# Tuning a nanobody against arsenate reductase

The target is arsenate reductase from Aliicoccus persicus, possibly just one domain of it, and the binder is a nanobody of 123 residues.

Target sequence: MVKIYGYKKCSTCMKAKKFLSENNKDVTFIDMVEDRLDKDTISDVIAQSGEDIDSFFNTRGKKFKELELKDKLPAMSDDEKLDVLASDGMLIKRPITVSRDAVVIGFNENTYRETFKL

Starting nanobody: QVQLVESGGGLVQAGGSLRLSCAASESTISSYVMGWFRQAPGPEREFVATINTSGSTAYYRNSVKGRFTISRDNAKNTVYLQMNNMKPEDTAVYYCAAKKPGPRSGVFAWEYWGQGTQVTVSS

Predicted complex (target, then binder):
Amino acid sequence: MVKIYGYKKCSTCMKAKKFLSENNKDVTFIDMVEDRLDKDTISDVIAQSGEDIDSFFNTRGKKFKELELKDKLPAMSDDEKLDVLASDGMLIKRPITVSRDAVVIGFNENTYRETFKL
Amino acid sequence: QVQLVESGGGLVQAGGSLRLSCAASESTISSYVMGWFRQAPGPEREFVATINTSGSTAYYRNSVKGRFTISRDNAKNTVYLQMNNMKPEDTAVYYCAAKKPGPRSGVFAWEYWGQGTQVTVSS
Repeated sequence: MVKIYGYKKCSTCMKAKKFLSENNKDVTFIDMVEDRLDKDTISDVIAQSGEDIDSFFNTRGKKFKELELKDKLPAMSDDEKLDVLASDGMLIKRPITVSRDAVVIGFNENTYRETFKL
Repeated sequence: QVQLVESGGGLVQAGGSLRLSCAASESTISSYVMGWFRQAPGPEREFVATINTSGSTAYYRNSVKGRFTISRDNAKNTVYLQMNNMKPEDTAVYYCAAKKPGPRSGVFAWEYWGQGTQVTVSS
């Protein structure tokens, strides 16, 4: 079982879904833009990665720039950052692929083959 | 190559406490992010807690926050999981795991795994 957090209108997200499905992985696709993720779900994914919450912000996105988050993030607590990520799925990097033993940000065929043993 | 061996599992009554240990060999764990995962019958394996290389920052699955504490002693090459106020739903095989920290290109794969230790919480 592999979960993909993405957006149905994101071509990269849909390529990731198609690639994993065609390689015999059981894939659950979660549209985190239209179905907004709750704070606990985002927290669990980040925690499972063992990495910094800042790695999960879509810093090149329009919403990130509109909210001026580049200058604000350094002063925010992790809880405040989680609230911001939960406010709009467009602020979260996509796709995020989660399996029982890995979290992968973005889509790359070679990375997916290596990480998910395809 | 890191070899990980869990110990400290067993039977505990609901509300009780247990402390798991994960001893590492073949390599030091000081350069690894460490974690505890668990596998109950039926459900997929799930993360429980992770801790950065120095031990200064830990993250927890929401259902265990306030009850479980991950810690590490790099001098003893050992990681711990203190489990308090245990509930029947905590019953699982618990695994210790290790990964290299970033900067990988967004790939956070847990590379090394122990064999697991059974934890059973009776009601």

All structures and effects on binding here are a model's predictions, and none has been measured. Numbering runs sequentially along each chain, without an antibody scheme.

In the starting design, the binder's CDR3 loop lies along a target strand, where G106 and F108 form backbone hydrogen bonds with target I105 and V103. The binder's K99 makes a salt bridge with target E51, and its W110 reaches target Q48 and D101. Binder residues F47, T50, Y59 and N62 rest against the target helix that includes D40, D44 and A47.

Each step changes the best design so far and is compared with it.

## Step 1: G106L and V107D

This variant's predicted grip on the target is looser than before, so the starting design stays. The two CDR3 residues had bonded to the backbone of target I105 and packed on target V104, respectively, but the variant has no reliable docked structure. A charged aspartate may suit that nonpolar valine poorly, although this step cannot separate the two substitutions.

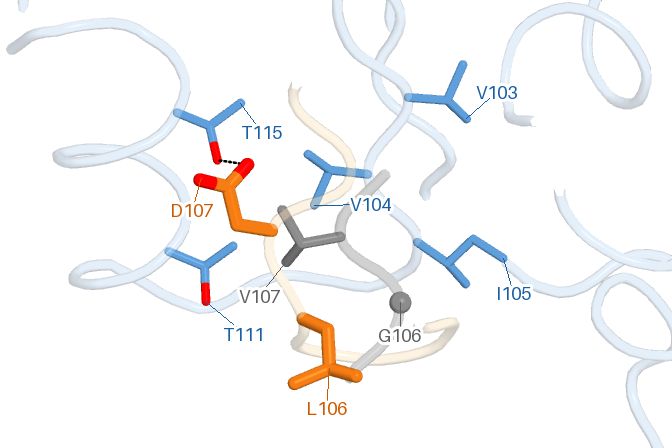
V107D and G106L by target V103, V104 and I105, with old side chains in gray, new ones in orange and target residues in blue. The close-ups each come from a single predicted structure, whose polar contacts are dashed; some don't hold up in repeat predictions, and the text doesn't count them.

## Step 2: R104E and G106L

Introducing this pair is expected to raise binding, and both are carried forward. Leucine at 106 keeps the backbone bond to target I105 and adds packing against it, which glycine lacked the side chain to do. Binder position 104 makes no stable contact either way, while framework R45 gains a salt bridge with target D101. The new packing is a plausible cause, and the result points to V107D as the likelier problem in step 1.

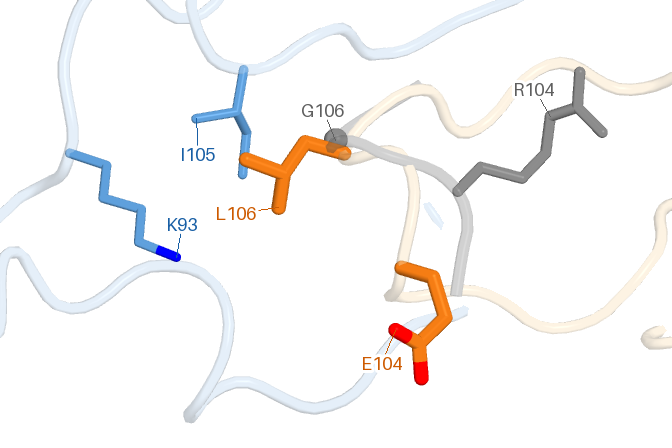
G106L and R104E with target K93 and I105.

## Step 3: A109G

With A109G, the modelled interaction is greatly weakened, and the alanine stays. This CDR3 residue only grazes target D101 and A102, yet the glycine variant cannot be placed with confidence. So light a contact hardly explains the loss; glycine may make the loop too flexible.

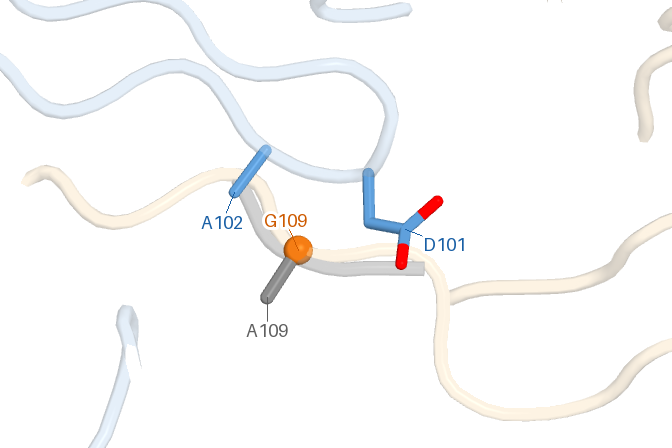
A109G beside target D101 and A102.

## Step 4: F108I

F108I is predicted to underperform the best design so far and is dropped. The phenylalanine packs against target S49, E51, V103 and I105. Isoleucine keeps the first three and the backbone bond to V103 but loses I105, suggesting that the ring's reach matters. Binder V107 picks up target T111, while framework contacts with target M1 and R100 disappear.

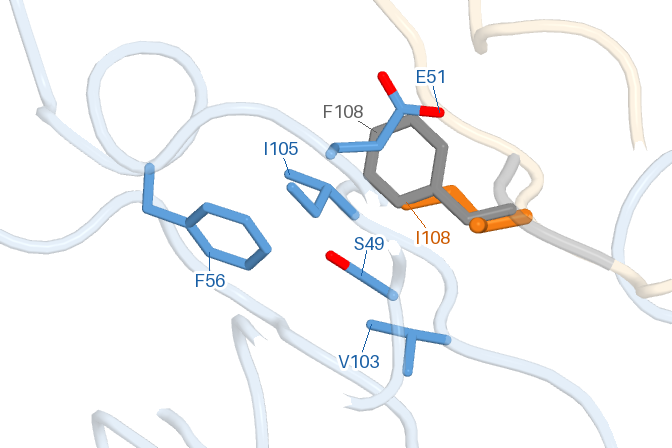
F108I among target S49, E51, F56, V103 and I105.

## Step 5: V107I and W110H

The computed effect of this pair on binding is strongly detrimental, and neither is kept. Binder V107 had packed on target V104 and T115, and W110 had hydrogen-bonded to the backbones of target Q48 and D101. No dependable pose remains. Trading tryptophan for the smaller, more polar histidine is the more drastic change, but either could be responsible.

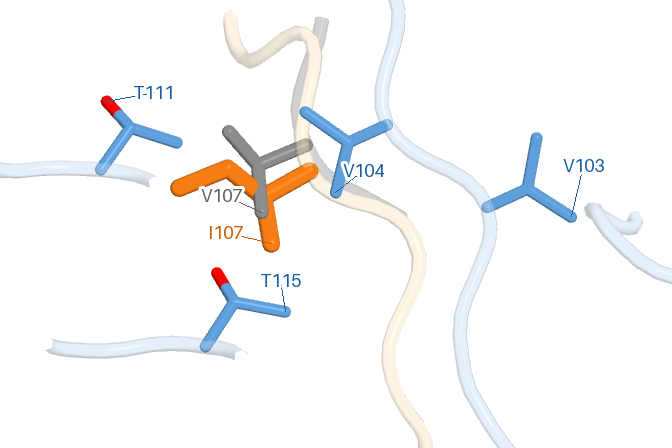
V107I near target V104, T111 and T115.

## Step 6: F108P

When F108P is applied, binding should weaken sharply, so it is set aside. The model finds no convincing way to dock this variant. Proline removes the aromatic ring and has no backbone NH, which probably disrupts both the packing and the strand pairing at target V103.

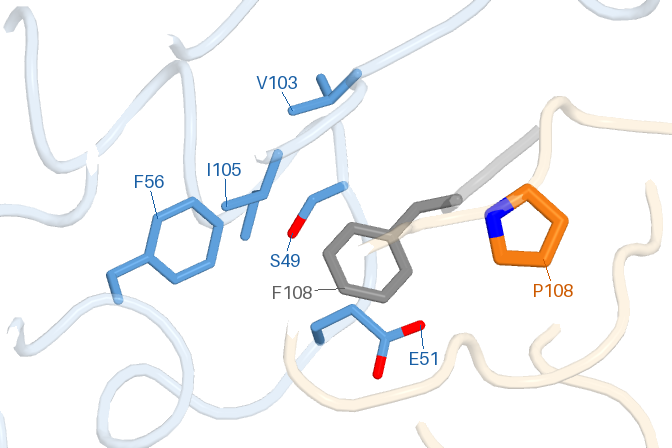
F108P with target S49, E51, V103 and I105.

## Step 7: K99G

The K99G variant's predicted grip is far looser, and the lysine stays. From CDR3, it bonds to the backbone of target S49, packs on G50 and pairs with the negative charge of E51. Glycine does none of this, which likely accounts for much of the loss. Framework hydrogen bonds to target M1, D40 and D44 also vanish or rearrange.

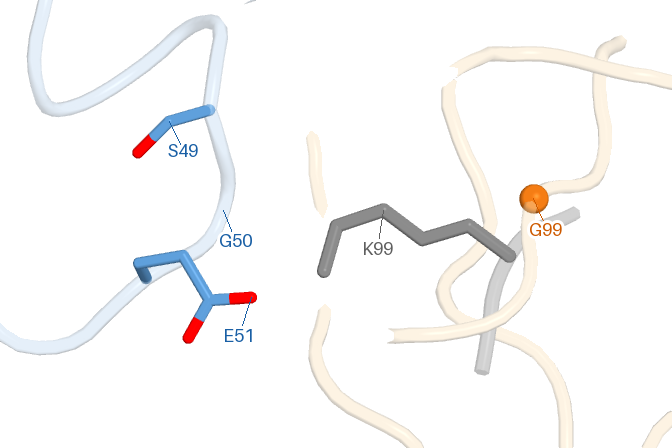
K99G facing target S49, G50 and E51.

## Step 8: K100N and G102F

Introducing these two CDR3 substitutions is expected to leave binding about the same, and they are not adopted. Binder K100 only brushed target E51, and the backbone of G102 hydrogen-bonded to it. Neither replacement holds a lasting contact, and binder K99 loses its bond to target S49. Those contacts appear dispensable here, unless opposing effects cancel.

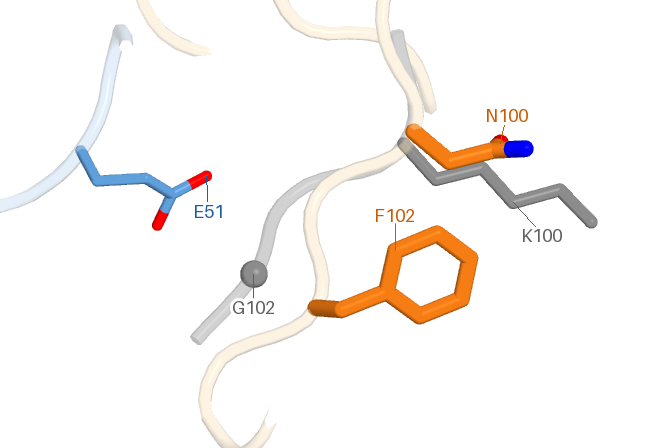
G102F and K100N near target E51.

## Step 9: K99R

With K99R, the modelled interaction is strengthened, and this becomes the best design so far. Arginine preserves the salt bridge to target E51, packs against that residue, and bonds to the backbones of both S49 and G50. Its broad guanidinium group offers more hydrogen-bond donors than lysine's amine, which may suit this loop. Binder Y59 also gains packing on target G50.

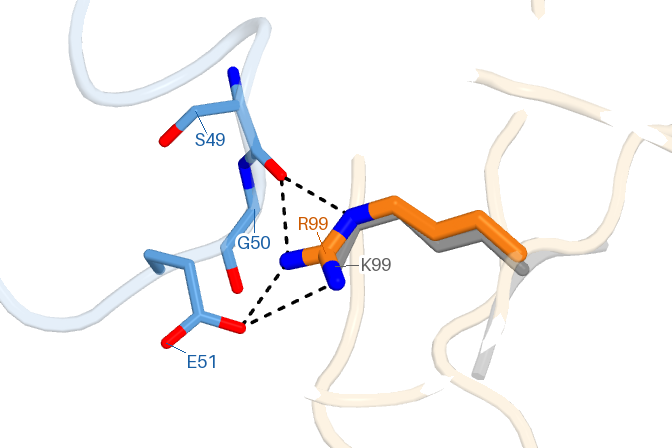
K99R facing target S49, G50 and E51.

## Step 10: P103K and F108L

This pair is predicted to fall far short of the best design so far and is discarded. Like isoleucine, leucine at 108 keeps target S49, E51 and V103 but misses I105. Binder P103 lightly touched target E51 and S55, whereas lysine makes no consistent contact. Losing the proline's rigidity could add to the cost of losing the ring.

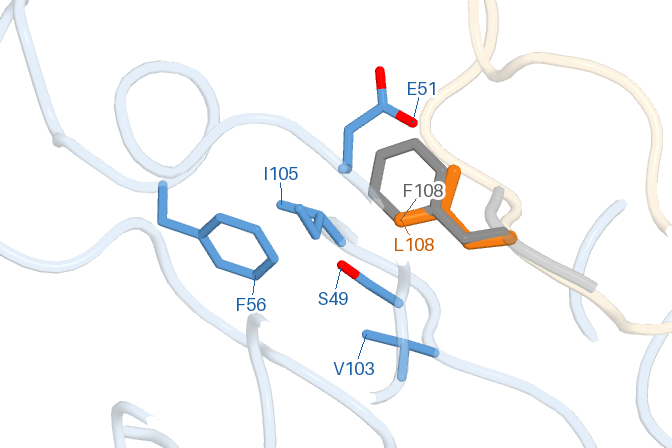
F108L among target S49, E51, V103 and I105.

## Step 11: P101L and F108A

The computed effect of these substitutions is detrimental, so neither is retained. Binder position 101 has no regular target contact before or after. Alanine at 108 keeps the backbone bond to target V103 but packs only on S49, presumably leaving space unfilled. The contacts do not explain why this pair costs less than the one in step 10.

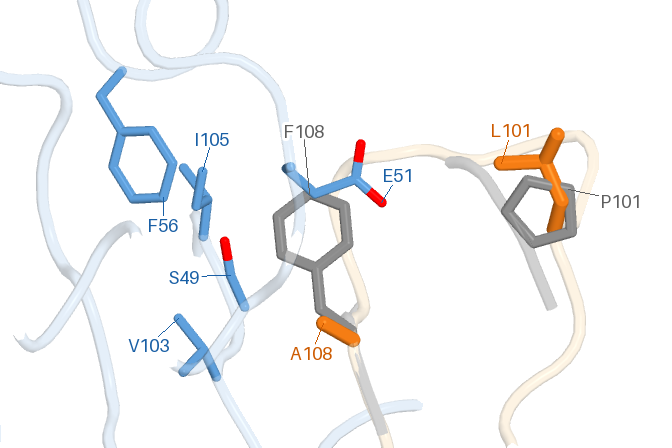
F108A and P101L with target S49, E51, V103 and I105.

## Step 12: W110T

When W110T is applied, binding should weaken greatly, and the tryptophan stays. Threonine retains the backbone bond to target D101 but loses the bond to the backbone of Q48, probably because it is too short. The salt bridge from binder R45 to target D101 also goes, along with packing on target D44 and G50, despite a few new contacts elsewhere. The large indole may help seat the surrounding interface.

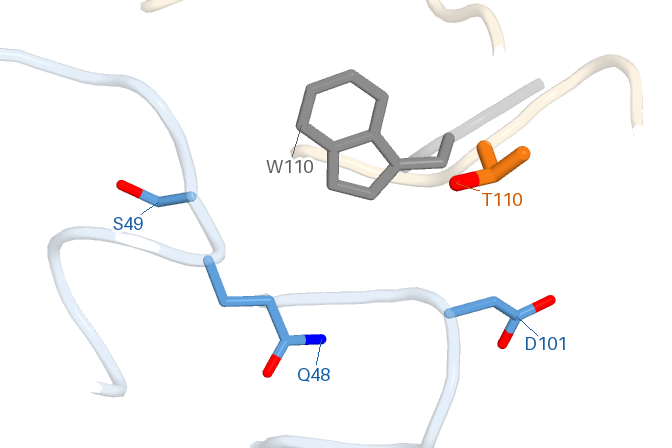
W110T by target Q48, S49 and D101.

## Step 13: T57S and G102S

This variant's predicted grip is far tighter, and both serines are carried forward. Position 57, in CDR2, makes no stable contact before or after, and S102 gives up the glycine's backbone bond to target E51. Framework K65 gains a hydrogen bond to target S43, but the contacts do not really explain so large a gain. A shift in loop shape is possible, and neither substitution can be credited alone.

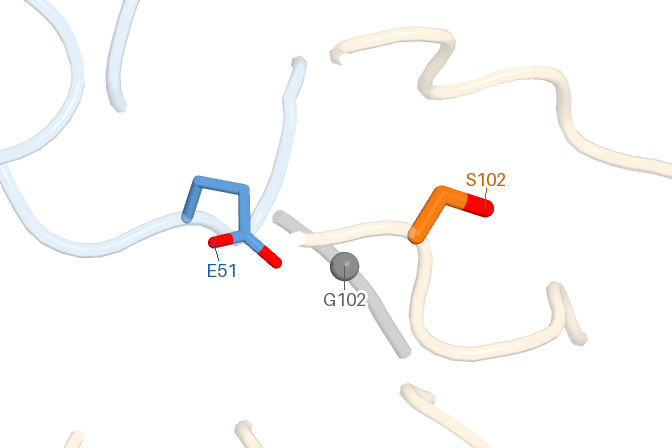
G102S near target E51.

## Step 14: F108T

Introducing F108T is expected to lower binding substantially, so it is rejected. Threonine adds a hydrogen bond to the backbone of target V103, and binder S105 gains bonds to target E51 and S55. However, position 108 no longer packs on target V103 or I105, and binder W110 loses its bond to target Q48. The added polar contacts appear to be a poor trade for nonpolar packing.

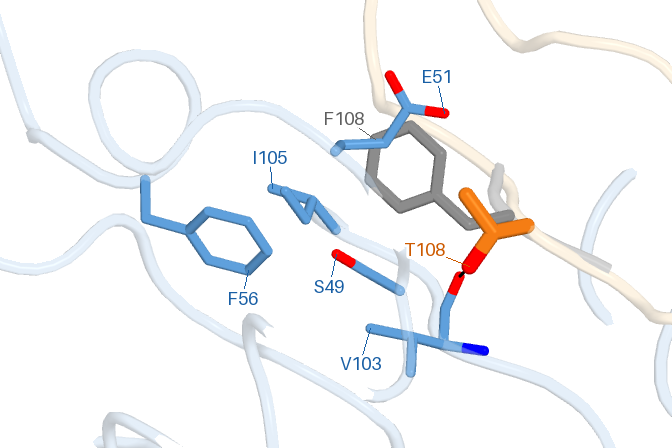
F108T among target S49, E51, V103 and I105.

## Step 15: Y59E and R99G

With this pair, the modelled interaction is severely weakened, and neither is kept. Binder Y59, in CDR2, had packed on target A47, G50 and E51, while R99 held S49 and E51. The variant yields no trustworthy pose. Glycine at 99 was already costly in step 7, and a glutamate near target E51 may add repulsion.

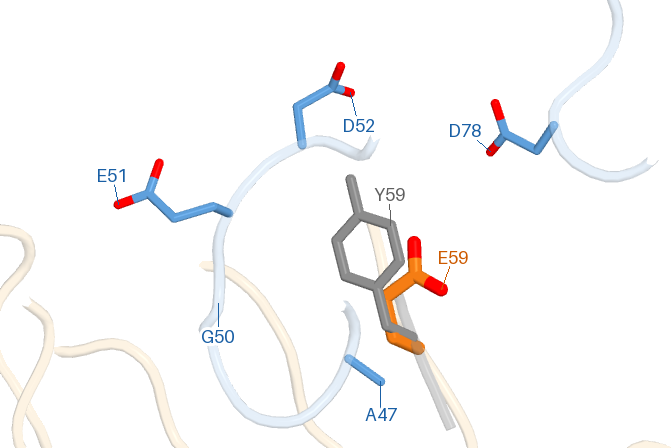
Y59E near target A47, G50, E51 and D52.

## Step 16: V33N

V33N is predicted to do much worse than the best design so far and is dropped. This CDR1 valine packs on target G50, whereas asparagine hydrogen-bonds to the G50 backbone and to E51. Those bonds may not repay the lost packing and the cost of stripping water from a polar amide.

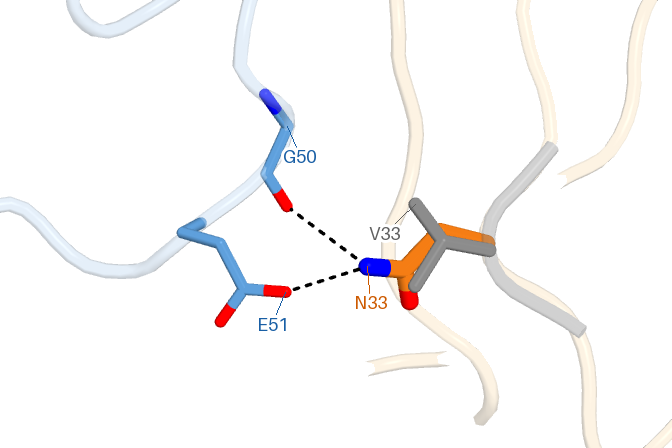
V33N beside target G50 and E51.

## Step 17: R99D

The computed effect of R99D on binding is strongly detrimental, so the arginine stays. It had bonded to the backbone of target S49 and formed a salt bridge with E51, and without it no credible pose emerges. Aspartate is shorter and negative, so it probably repels the glutamate that arginine attracts.

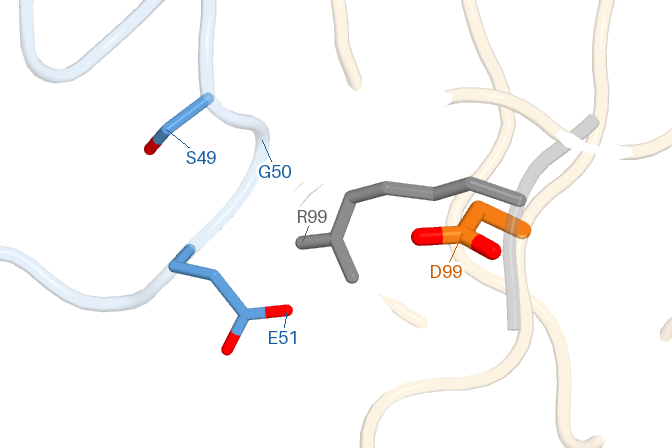
R99D facing target S49, G50 and E51.

## The resulting design

The best design overall comes from step 13 and carries T57S, K99R, G102S, R104E and G106L. It is predicted to bind far better than the start, with a confidently modelled interface.

Final nanobody: QVQLVESGGGLVQAGGSLRLSCAASESTISSYVMGWFRQAPGPEREFVATINTSGSSAYYRNSVKGRFTISRDNAKNTVYLQMNNMKPEDTAVYYCAARKPSPESLVFAWEYWGQGTQVTVSS

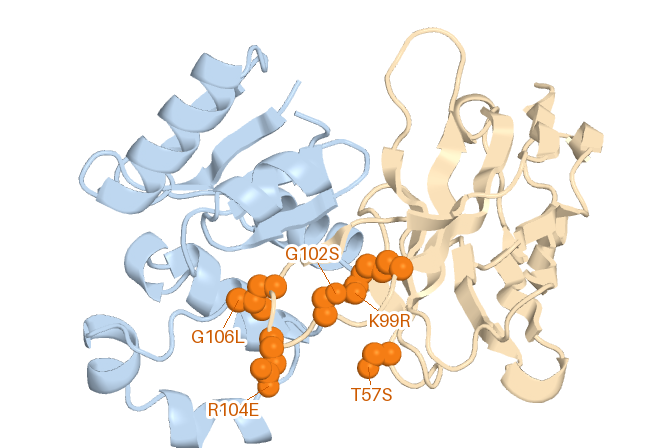
The whole final complex, with the target in pale blue, the binder in pale orange and side chains that differ from the start as orange spheres.

## What this target wants from a binder

The predictions favor a CDR3 that pairs its backbone with target D101, V103 and I105 and covers the neighboring surface with nonpolar side chains. Phenylalanine at binder position 108 reaches target I105, and every variant replacing it fares worse. Tryptophan is preferred at 110 and alanine at 109. Valine at 107 packs on target V104, and leucine at 106 adds packing on I105, though its benefit is seen only alongside R104E.

At the target's S49 to E51 stretch, the predictions favor a long, positive side chain at binder position 99, with arginine ahead of lysine, flanked by packing from V33 and Y59. Binder F47, T50 and N62 hold the adjacent helix, although they are never varied. The serines at 57 and 102 are favored as a pair, for unclear reasons.

The changes to avoid, by these predictions, are glycine at 99 or 109, proline at 108, smaller side chains at 108 or 110, and negative charge facing target E51 or, probably, V104. Swapping packing for extra hydrogen bonds is also disfavored at both 33 and 108.